Side-chain replacements in a minibinder against a HIT family protein

The target was a HIT family protein from Xanthomonadales.

Target sequence: MSEFELDPRLAGDSVALADIGAIHVRAMVNAPWPWLVLIPCHPEAVELFDLPAALSAELWSLAYALGPILKREFGADKLNYGALGNVVSQLHLHVIARQVGDPGWPSPVWGRNEPELTPESAADRLLRLQHCLRLL

Starting sequence of the 80-residue minibinder: MRVKLDVDNGETVFEVEAELERVEDNVWKATAYVFDTRTGEELLATIVLATRDDEPVLALEVDGKLYFALLDDVRAEIEE

Structure prediction before any mutation:
Amino acid sequence: MSEFELDPRLAGDSVALADIGAIHVRAMVNAPWPWLVLIPCHPEAVELFDLPAALSAELWSLAYALGPILKREFGADKLNYGALGNVVSQLHLHVIARQVGDPGWPSPVWGRNEPELTPESAADRLLRLQHCLRLL
Amino acid sequence: MRVKLDVDNGETVFEVEAELERVEDNVWKATAYVFDTRTGEELLATIVLATRDDEPVLALEVDGKLYFALLDDVRAEIEE
């Protein structure tokens, strides 16, 4: 039986926050935007249609539930959702809280070299993202 | 507050031991040397511990890069 293995590049760019059912949730670090990555723990999944229907429903139900919580916590004007995979093909859904005037607004965050958080801001960011997960 | 823990970034483990000073109600901080176990070097780091609802996060900045230790690892090594 194959086990799910997290791609080392996703692991290296993020911090594990929780497993919610079969969805592994990580925070992207060293970024100015609040940024979660939702990873369905299904071996060799690349595309959304590689998931069994039940797991796909889990993924989108989680993204749906997180949206208003993230928007409230971070005072976001918009959420950005995306599954790209051009660099890391392992299926992962980005959920990013955006505010008008944040770094790079209105452009997507991908490919941007924006200022990193201070250690204090990064710690606060992670505490707030953990709080959002507890409100589910 | 004193912390003693290892921070694993996937390439090395930093040994962290420092006396942190409270800078806000829920934030403690120090600048101290940490030991990079892979290279054997001591590196100057900024160490921040923050809490919310009694759950801690430790952020470590070395050479402009951030590393984290969460919840169970930090809780076990905090002495007050």

Every structure and outcome here came from computational prediction, and none from laboratory measurement.

The first step, E55W with E61V, ranked far lower than the starting design, which remained the parent, the best design so far and the basis for the next step. On binder strand 5, E55 had formed a salt bridge with target R134, and E61 had rested against target P119. The variant could not be placed reliably on the target. Losing the charge pair may have mattered, but the two replacements were not separated.

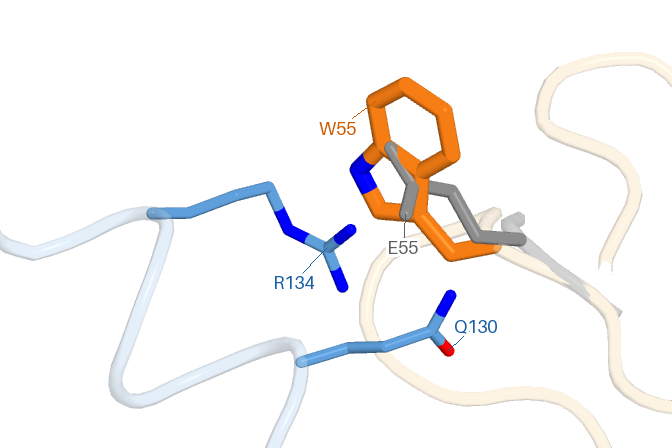
E55W near target Q130 and R134, with the old side chain in gray, the new one in orange and target residues in blue. These views use one predicted model apiece and draw its polar contacts as dashes; the text follows the consensus of the predictions, so the two can differ.

T51Q with G64D was predicted to be harmful and was dropped. Binder T51, on strand 4, had only grazed target L127, as the loop residue G64 had target E116. No dependable arrangement emerged for the variant, and such faint contacts explained little. An aspartate might have repelled E116 or strained a loop suited to glycine.

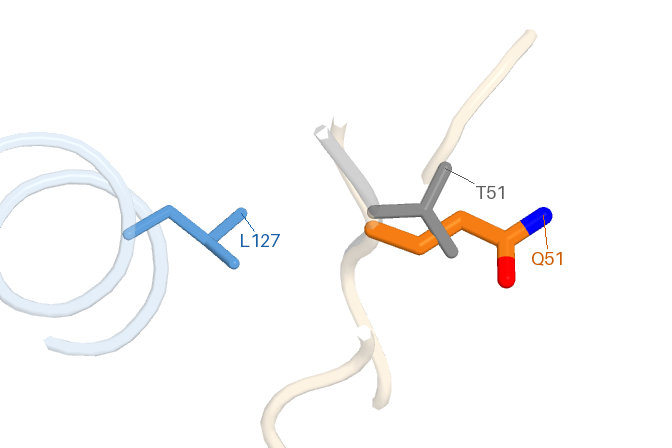
T51Q beside target L127.

With E61Y and L70G, the design ranked far below the parent. Binder E61 had touched target P119, and L70, on strand 6, had lain against target L17. The new contacts were uncertain. Glycine offers no hydrophobic side chain and tends to destabilize strands, a plausible cost, although the bulky tyrosine could also have contributed.

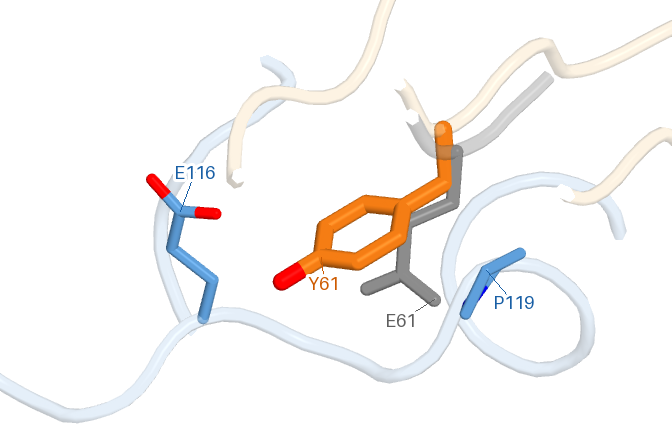
E61Y with target E116 and P119.

The pair R52Y and F68V was predicted to be deleterious. Binder R52, on strand 4, had formed a salt bridge with target E73 and lain along L127 and H131, close to the like charge of R128. From strand 6, binder F68 had reached a hydrophobic patch made of target V15, V29, A122 and L126. The variant had no well-defined position, but tyrosine could not have supplied the charge, and valine was probably too short to span the patch.

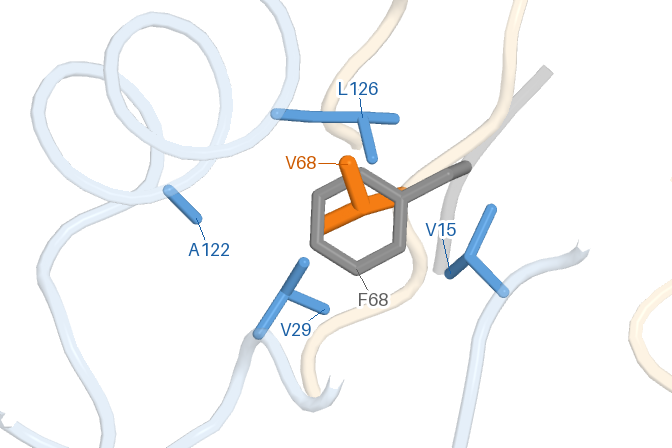
F68V among target V15, V29, A122 and L126.

Combining V48H with A59K sent the design far lower in rank. Binder V48, on strand 4, had met target P119 and E120 at the start of a helix, and A59, on strand 5, had also touched P119. The modelled complex became unreliable, perhaps because two larger, polar side chains were hard to accommodate where the sheet lay against the helix.

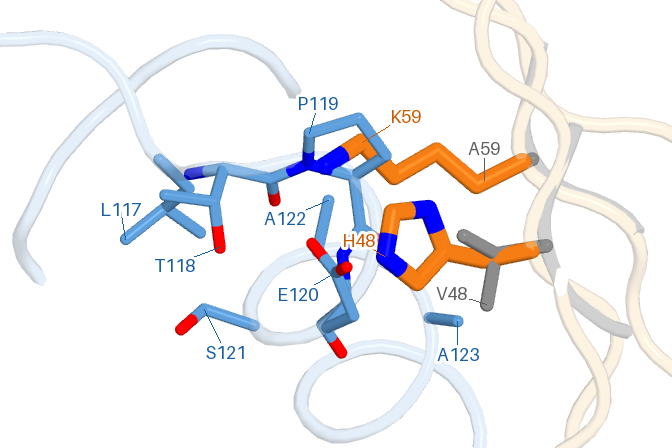
V48H and A59K, overlaid on the parent's pose, beside target residues L117 through A123.

R52Q with V57E was predicted to be strongly harmful. Binder V57, on strand 5, had nestled among target A123, L126 and L127, a nonpolar surface with little to compensate a buried carboxylate. Glutamine at binder position 52 also removed the charge that had paired with target E73. Either explanation was an inference from the parent, since the variant found no convincing placement.

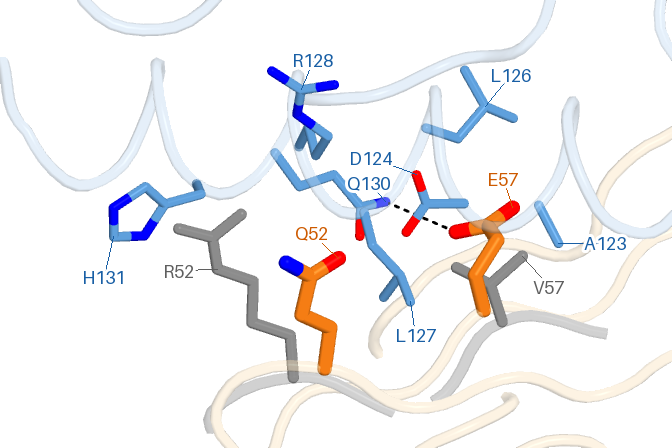
V57E and R52Q along the target helix bearing A123, L126, L127 and H131.

The next step, R52A with L70I, ranked lower and gave no trustworthy contacts. Alanine lacked the reach and charge with which binder R52 had engaged target E73, L127 and H131. Isoleucine kept position 70 hydrophobic but altered the shape that had met target L17. Their shares in the loss were unknown.

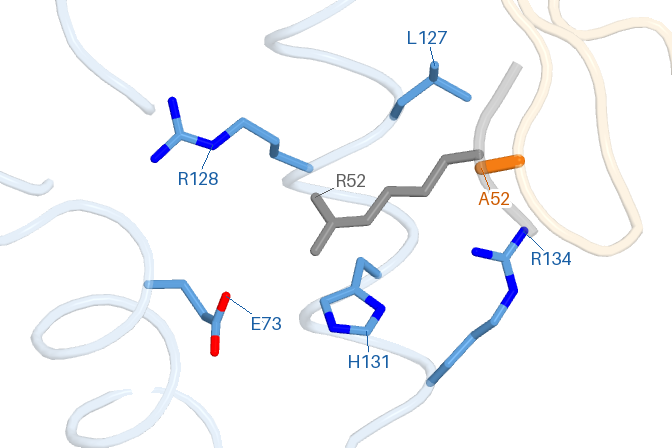
R52A with target E73, L127, R128, H131 and R134.

R52K with E55D was predicted to be neutral, and the parent was retained. Binder K52 still lay against target L127 and H131, though it had neither the salt bridge to E73 nor the close approach to R128. Binder D55 kept the salt bridge to target R134, and binder A50 gained contact with target L127. Preserving both charges and much of the packing apparently sufficed, which suggested that the E73 bridge itself was dispensable.

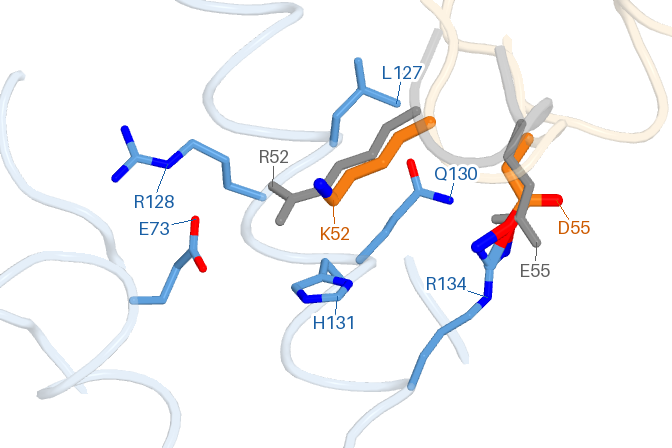
R52K and E55D near target E73, L127, H131 and R134.

L66E with L70I ranked far lower. On strand 6, binder L66 had covered target P119 and binder L70 had met target L17; where their replacements sat could not be established. Because L70I had also appeared in a milder loss, suspicion fell on placing a charge beside the nonpolar proline ring, although neither replacement was tested alone.

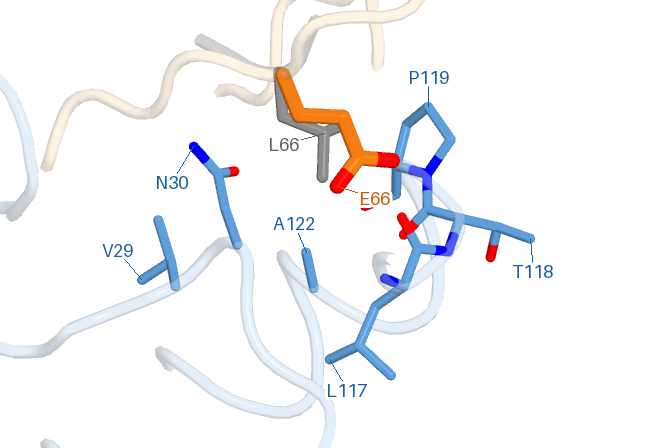
L66E near target V29, N30, P119 and A122.

V27M with E80N was predicted to be beneficial, and this variant became the parent. On binder strand 3, V27 had made no lasting contact, whereas the longer methionine reached target E120. Binder position 80, at the chain's end, had no consistent partner in either form. Meanwhile, packing loosened between binder V57 and target A123, and between binder A59 and target P119. The methionine's added reach was a plausible source of the gain, but an indirect effect of E80N could not be excluded.

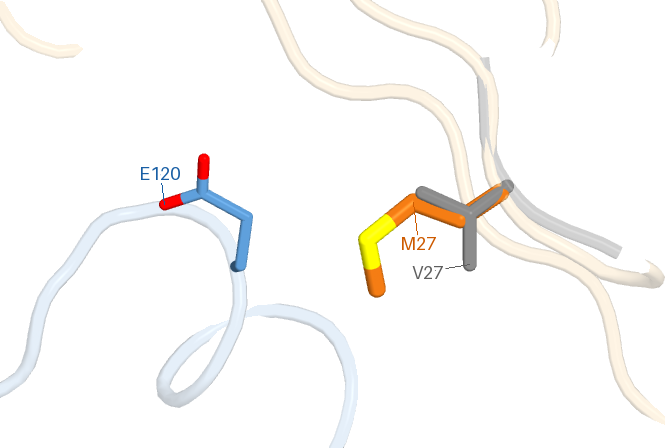
V27M beside target E120.

Adding A59V and L71N made the design rank higher, and both were carried forward. Binder A59 had only brushed target P119 and A123, while valine fitted against P119, A122 and A123. In a binder loop, L71 had skimmed target Q130 and R134, and asparagine kept only a light touch on Q130. Binder F68 and L70 lost contact with target A122 and L126, respectively. Valine, which suits strands, probably filled a small gap against the helix, though its effect was not isolated.

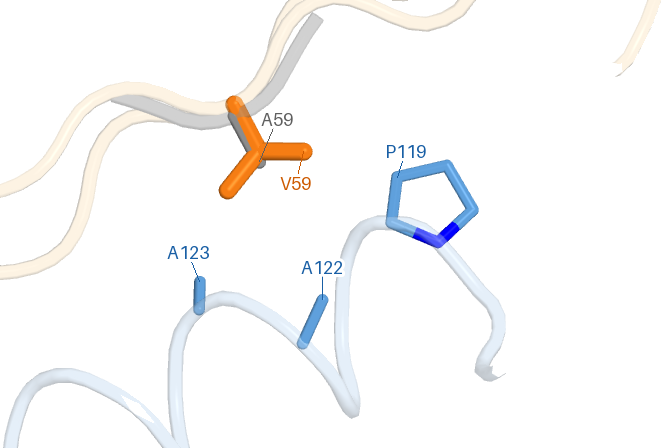
A59V facing target P119, A122 and A123.

V57I with V59F was predicted to be strongly deleterious. In the parent, binder V57 had contacted target A123 and L127, and V59 had contacted target P119, A122 and A123. Both replacements were hydrophobic, yet no reliable complex resulted. The likely difficulty was size, since this part of strand 5 already lay close to the helix.

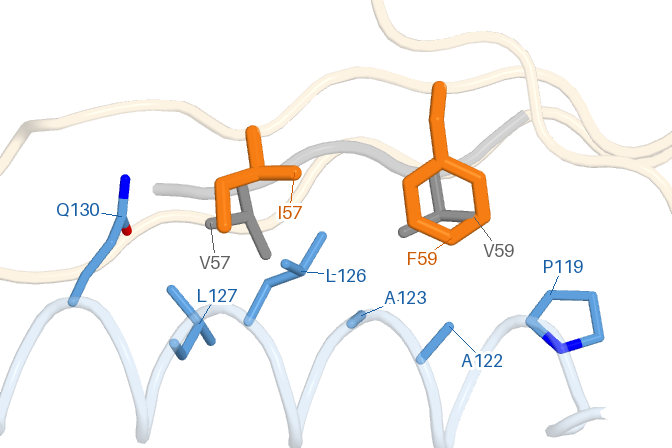
V59F and V57I opposite target P119, A122, A123, L126 and L127.

The variant carrying E55L and V59I ranked lower than the parent. Binder E55 had by now been only marginally in touch with target L127 and R134; leucine leaned on R134 but could not pair with its charge. Binder I59 retained the valine's partners, target P119, A122 and A123, and binder R52 no longer sat near the like charge of target R134. These contacts did not clearly explain the loss, although isoleucine added bulk without finding a new partner.

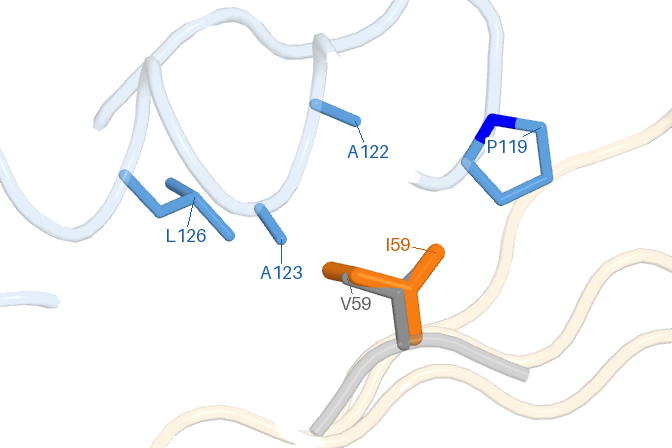
V59I with target P119, A122, A123 and L126.

For N26I with A50I, the predicted effect was severely harmful. Binder position 26, in a loop, grazed target L127 before and after. On strand 4, A50 had sat against L127, whereas isoleucine met target A123 and D124 instead. Binder F68 regained target A122, but binder R52 lost target H131, and binder D53 lost its salt bridge to target R134. The larger residue at 50 may have shifted the sheet enough to disturb contacts farther along the helix.

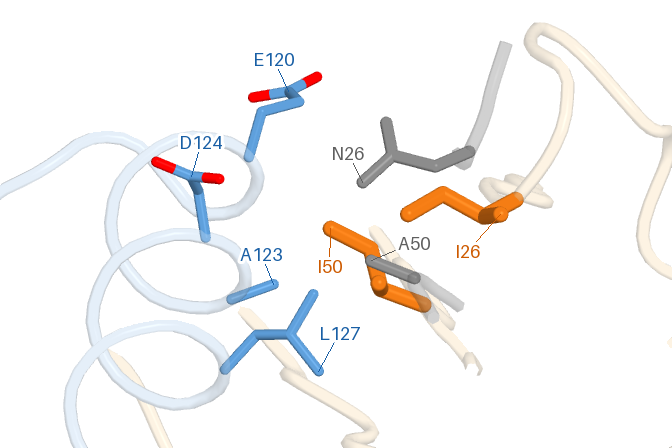
A50I and N26I near target E120, A123, D124 and L127.

V59A with L70F ranked lower. Back at alanine, binder position 59 kept target P119 but gave up A122 and A123. Phenylalanine at binder position 70 added target L17 to the leucine's contact with V15. Binder F68 also recovered target A122, and binder R52 was no longer close to target R134. A loss despite these apparent gains supported the value of valine at 59, unless the new ring carried a cost of its own.

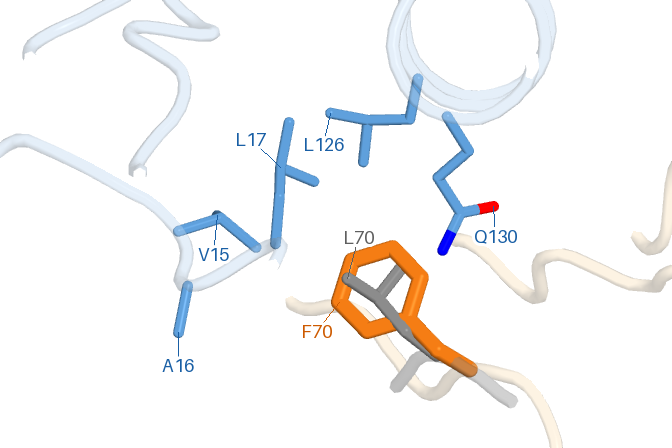
L70F near target V15, A16, L17, L126 and Q130.

Together, V48H and D53M were predicted to be highly deleterious. Binder H48 retained contact with target P119 and E120 and even formed a hydrogen bond to E120, but binder K29 lost its packing against E120 and binder V59 lost target A122, which F68 picked up. The binder loop residue D53 had made a hydrogen bond to target H131 and a salt bridge to R134, whereas methionine held no stable contact. Either the loss of those polar links or crowding by histidine could have outweighed the new hydrogen bond.

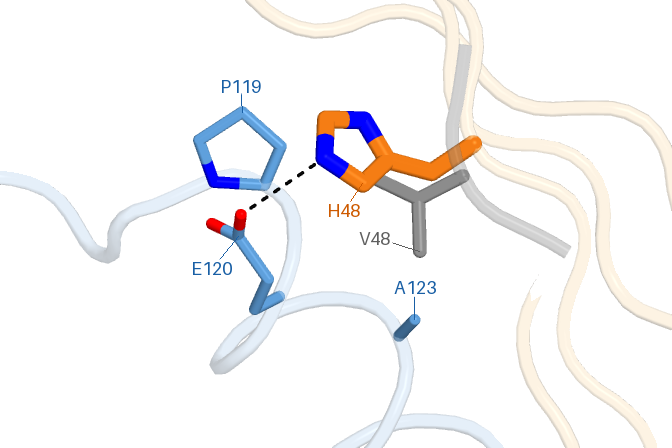
V48H against target P119, E120 and A123.

D25P with E55D ranked higher and gave a new parent. Binder E55 had made only glancing contacts, while the shorter aspartate formed a salt bridge with target R134. Binder D53 gave up its own bridge to that arginine, and binder R52 was no longer near it. Position 25 had no persistent target contact, although proline may have stiffened its loop. A better arrangement of charges was also plausible, but E55D had been neutral alongside R52K, when E55 already made the bridge, so any benefit may have depended on context.

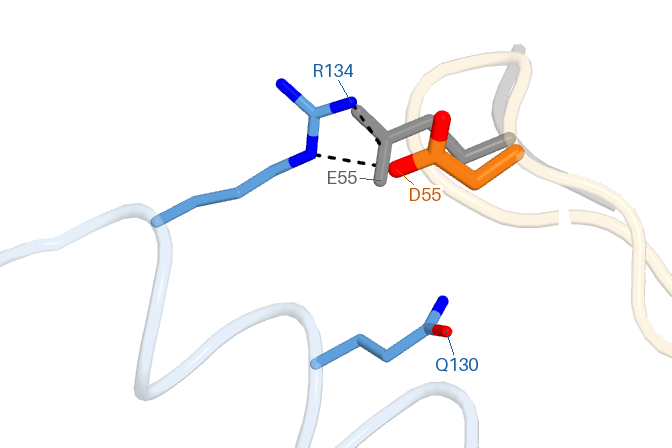
E55D beside target Q130 and R134.

E61R with F68W was predicted to be very harmful and was not kept. Binder R61 retained target P119 and added a salt bridge to E116 and a hydrogen bond to the L117 backbone. Binder W68 kept target V15, V29 and L126 and also reached S14. Elsewhere, however, binder D53 lost target H131 and R134, and binder V57 lost target A123. The larger side chains may have gained local contacts at the expense of the fit along the helix.

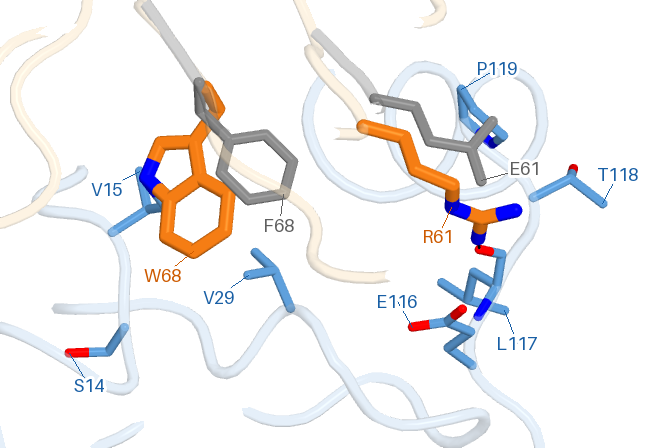
F68W and E61R with target S14, V15, V29, E116, L117 and P119.

The best design overall carried D25P, V27M, E55D, A59V, L71N and E80N. It ranked far higher than the start, and its interface was predicted with confidence.

Final sequence: MRVKLDVDNGETVFEVEAELERVEPNMWKATAYVFDTRTGEELLATIVLATRDDDPVLVLEVDGKLYFALNDDVRAEIEN

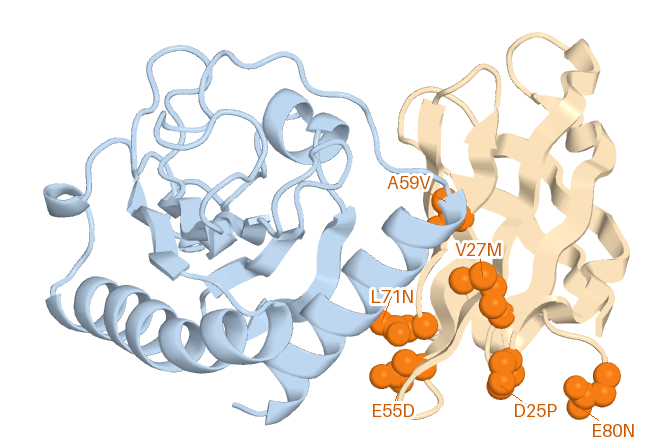
The whole final complex, with the target in pale blue, the binder in pale orange and side chains that differ from the start as orange spheres.

The predictions favored a binder sheet that presented compact nonpolar side chains to the target helix running from P119 to R134. At the center, binder V48 met target P119 and E120, V59 met target P119, A122 and A123, and V57 met target A123, L126 and L127. Larger hydrophobic residues suited strand 6, with binder L66 on target P119, F68 on target V15, V29 and L126, and L70 on target V15.

Around this center, the favored contacts were largely polar. At one end, binder K29 paired with target E120, which binder M27 also touched, while binder E61 rested on target P119. At the other, a long basic residue at binder position 52 lay along target L127 and H131, with arginine also reaching E73. Binder D53 and N71 made hydrogen bonds to target H131 and Q130, respectively, and binder D55 paired with target R134.

The predictions disfavored variants with charges at binder positions 57, 59 or 66, histidine at 48, isoleucine at 50, anything larger than valine at 59, or hydrophobic residues in place of the acids at 53 and 55. Variants that replaced E61, F68 or L70 also ranked lower. Because replacements came in pairs, these preferences remained inferences, but extra local contacts repeatedly failed to help when established ones along the helix were lost.